Interviewer: The target is ubiquitinyl hydrolase 1 from Trichostrongylidae: MIPKECVYENPTDLLETYSDIRLIRRDGNCFYRAVLVAQIELMLNDREECARFEQISRGWQDRLIKLGYPDFTTTDFCEVFYKWMTPIWTHQADRKKIFEDLNDDGEANYLIIFLRLITAGFLKEHSEEYAPFIEDSSLADYCTTEIESMWKDADHLAVTGLVNAIGQSIRVQYMDQNAAPNGGLYYDFPPDRTEAPRITLLYRPGHYDLVYRR

The starting minibinder is: NVEELVRRAREIRGLIPPDDRKKIEDNVRNGERVDVPFEAFALYLQYIALLYKIEDEIERQLKRRQ

Here is the predicted structure of the unmutated complex.
């Protein structure tokens, strides 16, 4: 089941850095699911982060409609997301129930749709910057097929889009068999920050899992 | 040789706490989301790497006999 190119003979360096790993379902949503879980964990422990994320999330409904997304459908996905998050944002969440509900694919998948929509939304708002990176289609077609479609793996552009859409910093830790874009063992989104990102994902070809620093 | 690789693979597998190994195998088999210590996951990857080396060595020996 684990592909040969995804195994790591001596992960000692990573052992010194990370204490725990949350293995995410391998279903094409893993990046979005990992970020969702990590963002929720941050909000449960940080009221300032709650307020920040609520503000940016609630701002996306009007931004998506302005971009031309259908009003009725967009409003429905946004309202589902906001309703689900409200116990967290009002500091009344039961931690056990929240993580039990995140394990329910029916609920989690609706939250993932919202994350995919705002990822596409951010890229479309900045189309002059991102369209040149797309080789064989328009930005709109790319967003439809690669971002907004469930079960589609996130590529570098999708990671960039989501990070910026939610205003969060994320580290992607690579295994030795995979080169980071900058030739190192990890790549930060956005790059060139002085502080380490608060969310770290372990990348293997076709998959993301959530890792925790010691 | 194959015998030494098998011995080493069994040794590594034995270092993985049984509950953690089961969780990792459930994730691999059916996608169940699980949390484990990173060390348990790292040992599991080493174990799988050894299984691939065993497979490669058996395959190499079979080619030599052909």
């Amino acid at each position: 089941m684990i592909p040969k190119e995804c195994v790591y003979e001596n992960p000692t360096d990573l052992l010194e850095t990370y204490s725990d790993i949350r293995l995410i379902r391998r279903d094409g949503n893993c990046f979005y699911r990992a970020v969702l879980v990590a963002q929720i964990e941050l909000m449960l422990n940080d009221r300032e982060e709650c307020a920040r994320f609520e503000q940016i999330s609630r701002g996306w409904q009007d931004r998506l409609i302005k971009l031309g997304y259908p009003d009725f459908t967009t409003t429905d996905f946004c309202e589902v997301f906001y309703k689900w998050m409200t116990p967290i944002w009002t500091h009344q969440a039961d931690r056990k129930k929240i993580f039990e509900d995140l394990n329910d694919d029916g609920e989690a998948n609706y939250l993932i749709i919202f994350l995919r929509l705002i990822t596409a939304g951010f890229l479309k708002e900045h189309s002059e910057e991102y369209a040149p990176f797309i080789e064989d289609s328009s930005l709109a077609d790319y967003c439809t097929t690669e971002i907004e479609s469930m079960w589609k793996d996130a590529d570098h552009l999708a990671v960039t889009g989501l990070v910026n859409a939610i205003g969060q910093s994320i580290r992607v830790q690579y295994m030795d068999q995979n080169a980071a874009p900058n030739g190192g063992l990890y790549y930060d989104f956005p790059p060139d920050r002085t502080e380490a990102p608060r969310i770290t994902l372990l990348y293997r070809p076709g998959h993301y899992d959530l890792v925790y620093r010691r | 040789n194959v015998e030494e690789l098998v011995r080493r693979a069994r040794e590594i597998r034995g270092l993985i706490p049984p509950d953690d190994r089961k969780k990792i195998e459930d994730n691999v088999r059916n996608g169940e989301r699980v949390d484990v210590p990173f060390e348990a996951f790292a040992l599991y990857l080493q174990y799988i790497a050894l299984l691939y080396k065993i497979e490669d060595e058996i395959e190499r020996q079979l080619k030599r006999r052909q």

Designer: Every structure and every effect on binding discussed here comes from computational prediction, with nothing measured.

Interviewer: The first mutant is F38H, in the binder's third helix. What happens?

Designer: The starting design has no reliable placement on the target, so F38 has no contacts to describe. The substitution is predicted to weaken binding. The mutant's placement is also uncertain, leaving no structural explanation, and we keep the starting design.

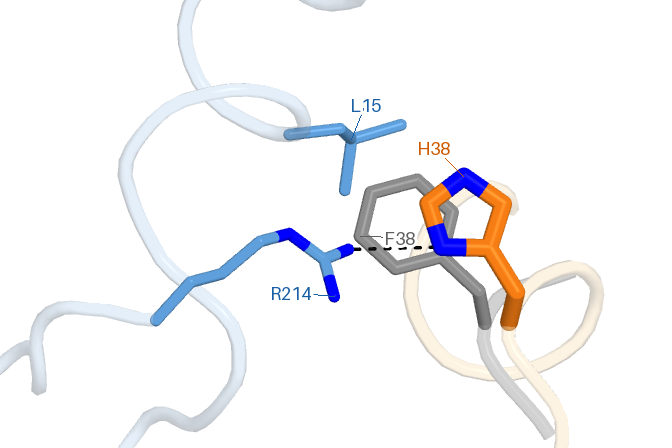
F38H near target L15 and R214, with the old binder overlaid on the new pose, the old side chain gray, the new one orange and target residues blue. The close-ups each come from a single predicted structure, whose polar contacts are dashed; the description keeps to bonds found in a majority of the models.

Interviewer: What about R29S in the second helix, together with V36A in the binder's strand?

Designer: Neither original residue has a known partner. The predicted effect is negative, so both stay as they were. With the pose still unresolved, I can't say which substitution matters or why.

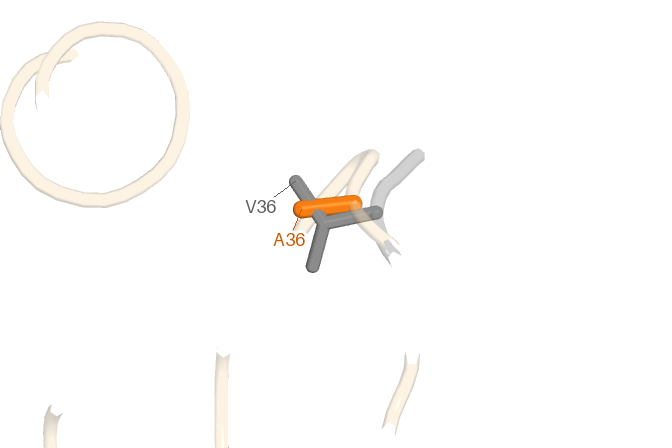
V36A with the old binder overlaid on the new pose and no target residue near enough to draw.

Interviewer: And V34R, also in the strand?

Designer: V34 likewise has no contacts we can trust. This mutant is predicted to bind worse and is set aside. It replaces a small, strand-favoring side chain with a long, charged one, but no dependable pose links that to the result.

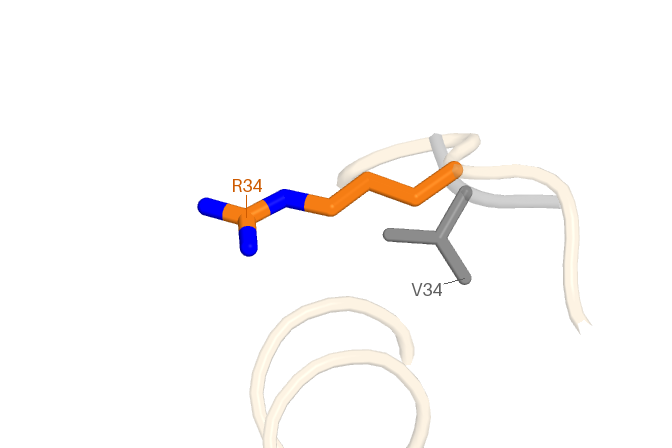
V34R with the old binder overlaid on the new pose and no target residue within drawing range.

Interviewer: What does A42N do in the third helix?

Designer: The surroundings of A42 are uncertain too. Predicted binding is essentially unchanged. The mutant still has no settled position, so we learn little about this site, and alanine stays.

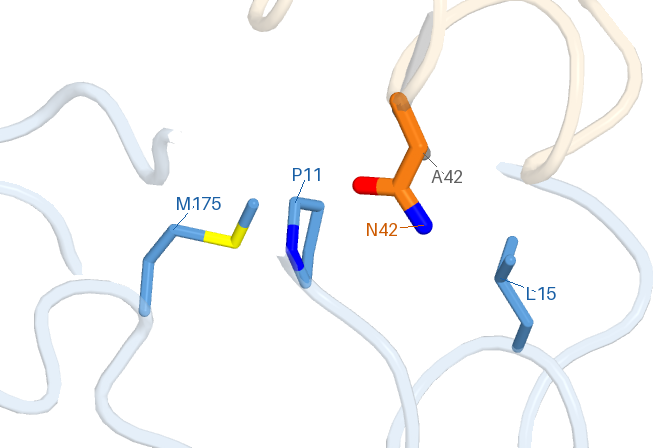
A42N with target P11, L15 and M175.

Interviewer: Back in the strand, how does D35Y fare?

Designer: D35 has no established contacts. The substitution is predicted to strengthen binding, making this the best design so far. The binder now takes a defined pose, with Y35 lying against target D20, R22 and Y212. The ring probably supplies a broad packing surface, and removing the aspartate may avoid repulsion from D20.

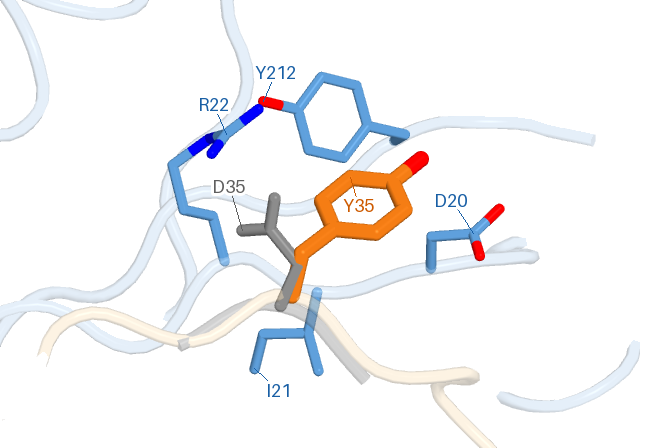
D35Y with target D20, I21, R22 and Y212.

Interviewer: Suppose that position becomes asparagine, Y35N?

Designer: That replaces the ring resting on target D20, R22 and Y212. The predicted effect is negative, so we keep tyrosine. N35 only grazes those residues and I21. Elsewhere, binder R33 gains a hydrogen bond to the backbone of target N103, while binder L45 loses target M175. Since asparagine is also neutral, the tyrosine's benefit seems to go beyond removing a charge, most likely through packing.

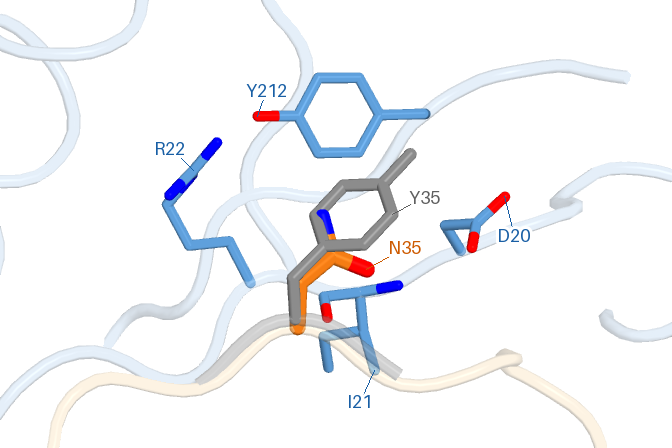
Y35N with target D20, I21, R22 and Y212.

Interviewer: Next come N27H in the second helix and E32N in the following loop. What changes?

Designer: N27 sits against target L23, which E32 just brushes. The pair is predicted to bind better, and both substitutions enter the best design so far. H27 covers target I24 as well as L23, N32 remains marginal, and binder R33 gains contact with target V37. The histidine ring may cover this hydrophobic surface more fully, though the two substitutions can't be credited separately.

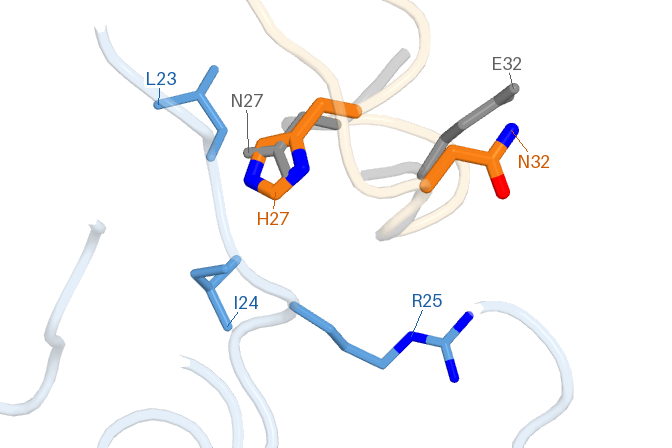
N27H and E32N with target L23, I24 and R25.

Interviewer: What happens with F38W?

Designer: In the current pose, F38 nestles among target L14, L15, Y18, D20, I21 and V211, and forms a backbone hydrogen bond with S19. Tryptophan is predicted to weaken binding sharply, so it is dropped. The binder no longer has a reliable pose. I infer that this largely hydrophobic pocket fits phenylalanine closely: tryptophan may be too bulky, and the earlier histidine too polar.

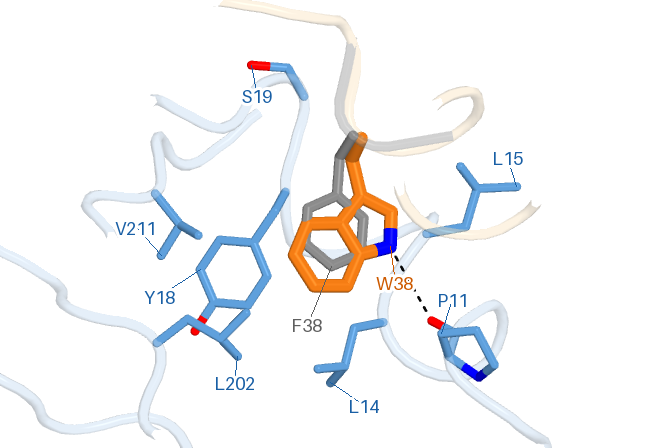
F38W with target P11, L14, L15, Y18, S19, L202 and V211.

Interviewer: And R33M, in the binder's loop?

Designer: Binder R33 touches target R22, I24 and V37, and hydrogen-bonds to N103 and the backbone of F99. Its positive charge lies close to that of R22. The predicted effect is strongly positive, and this becomes the best design so far. M33 fits against target I24, R33, V37, L102 and N103, with its backbone hydrogen-bonded to N103. Methionine probably relieves the charge repulsion while settling into a partly hydrophobic patch, which appears to outweigh losing the arginine's polar contacts.

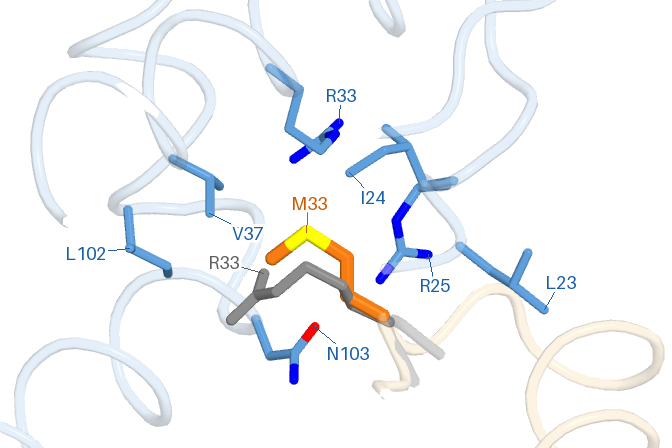
R33M with target L23, I24, R25, R33, V37, L102 and N103.

Interviewer: How about L43N in the third helix?

Designer: L43 has no consistent contact with the target. The mutant is predicted to bind about as well as the best design so far. N43 makes no lasting contact either, suggesting that the position lies outside the interface. Leucine remains.

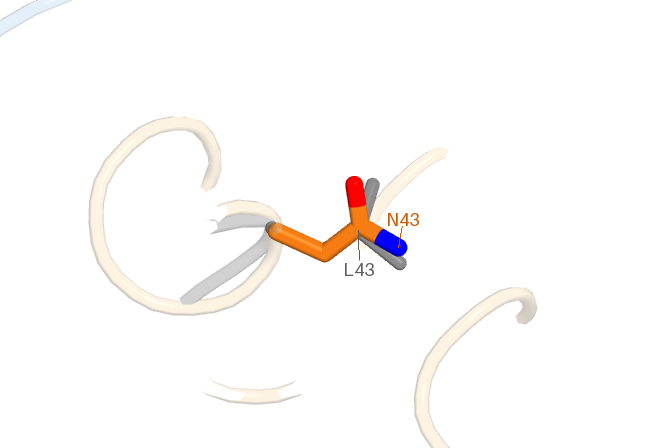
L43N, with no target residue close enough to show.

Interviewer: What does G14A do in the first helix?

Designer: G14 has no regular partner on the target. The predicted effect is neutral, and glycine stays. Alanine generally favors helices, but A14 finds no partner either, and any gain in helix stability isn't apparent here.

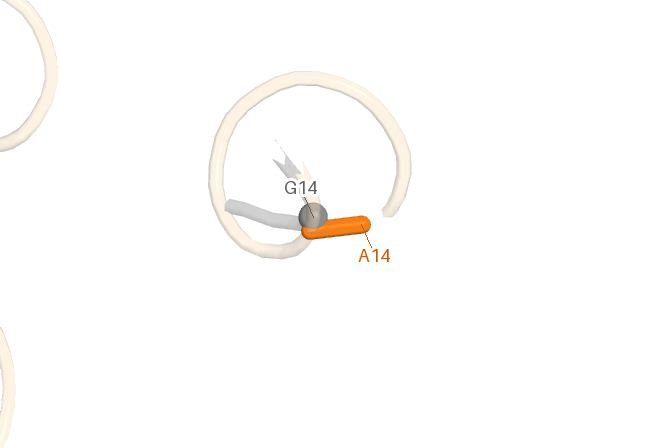
G14A, with no target residue near enough to appear.

Interviewer: Now take H27E in the second helix with M33F in the loop. What is the result?

Designer: H27 covers target L23 and I24, while M33 contacts target I24, R33, V37, L102 and N103. Together the substitutions are predicted to weaken binding greatly, and neither is kept. E27 retains L23 and forms a salt bridge with target R26, but loses I24. F33 keeps the backbone bond to N103, yet packs against only V37 and L102. A rigid ring may fit this patch less well than flexible methionine. Either substitution could be responsible, but the new salt bridge evidently doesn't compensate.

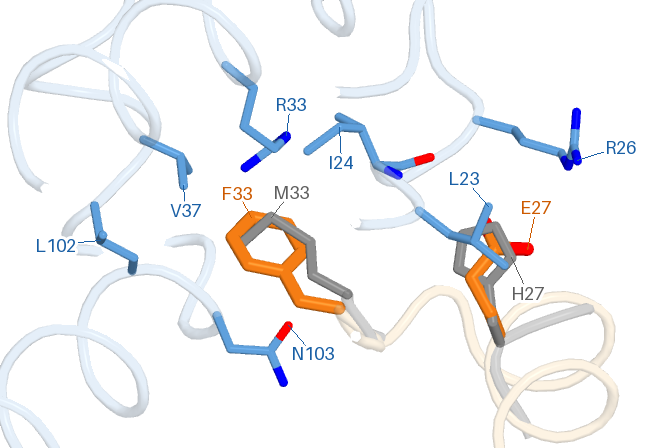
M33F and H27E with target L23, I24, R26, R33, V37, L102 and N103.

Interviewer: What about N30T in the second helix with D56E in the third?

Designer: N30 makes a backbone hydrogen bond to target R25, and D56 forms a salt bridge with target K4. Predicted binding hardly moves, so the best design so far stands. T30 preserves the backbone bond, while E56 only skims K4. Binder V28 also loses target M1, binder L45 loses target M175, and the salt bridge from binder K53 to target E9 disappears. These contacts may contribute little, unless something else offsets their loss.

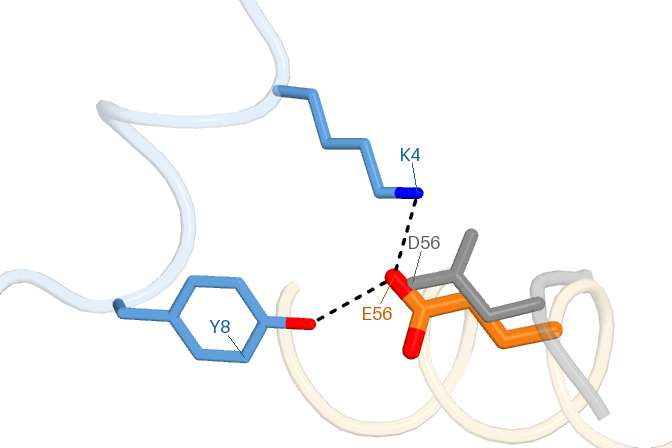
D56E with target K4 and Y8.

Interviewer: And P18E, in the second helix?

Designer: P18 makes no persistent contact with the target. The substitution is predicted to leave binding much the same, and it isn't adopted. E18 also lacks a steady partner, which probably explains why the added charge matters so little.

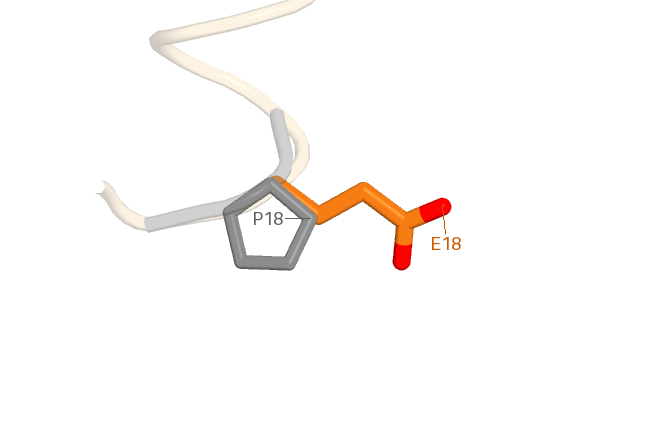
P18E, with no target residue close enough to draw.

Interviewer: How do E39D and F41I fare together in the third helix?

Designer: E39 rests against target L15, and F41 against target I21 and L23. This mutant is predicted to bind worse, so we retain both original residues. The shorter D39 scarcely reaches L15, while I41 keeps both partners, perhaps with less surface than a ring offers. The binder's L45 and K53 again lose target M175 and E9, but those losses were tolerated earlier. Reduced packing at 39 or 41 therefore seems the likelier cause, though I can't separate them.

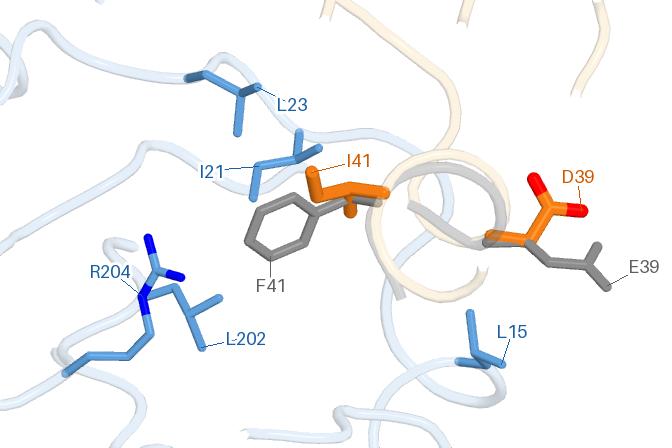
F41I and E39D with target L15, I21, L23, L202 and R204.

Interviewer: Which design comes out best overall?

Designer: The one carrying N27H, E32N, R33M and D35Y. It is predicted to bind far better than the starting design, with a confidently modelled interface.

Its sequence is: NVEELVRRAREIRGLIPPDDRKKIEDHVRNGNMVYVPFEAFALYLQYIALLYKIEDEIERQLKRRQ

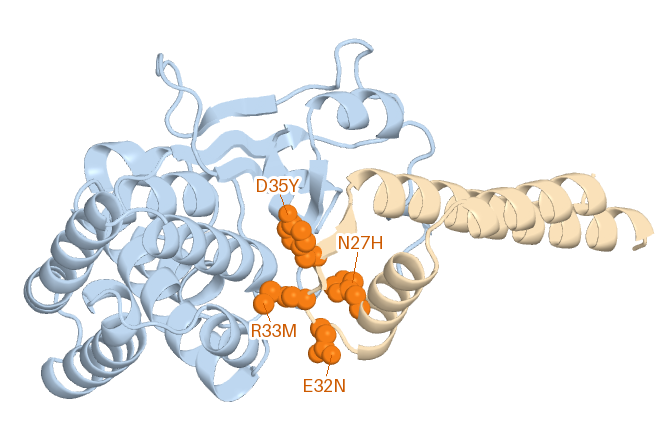
The whole final complex, with the target pale blue, the binder pale orange and the side chains that differ from the start as orange spheres.

Interviewer: So what does this target want from a binder?

Designer: The predictions favor pairing with the target's strand and packing closely around it. Binder V34, V36 and F38 form backbone hydrogen bonds with target L23, I21 and S19, respectively.

Three binder side chains have the clearest support. Position 38 favors phenylalanine in the pocket around target L14, L15, Y18, I21 and V211. Position 35 favors tyrosine, which lies across target D20, R22 and Y212 and, in the final model, hydrogen-bonds to D20. Position 33 favors flexible, uncharged methionine against target I24, V37 and L102.

Paired substitutions give more tentative support to binder H27 over target L23 and I24, and to keeping binder E39 and F41. The third helix also reaches the target's N-terminal region, although its salt bridges there look dispensable. Binder positions 14, 18 and 43 show little effect with the substitutions tried.

The predictions argue against histidine or tryptophan at binder position 38, small polar residues at 35, and a positive charge at 33 beside target R22. They also caution against giving up close packing in exchange for a salt bridge.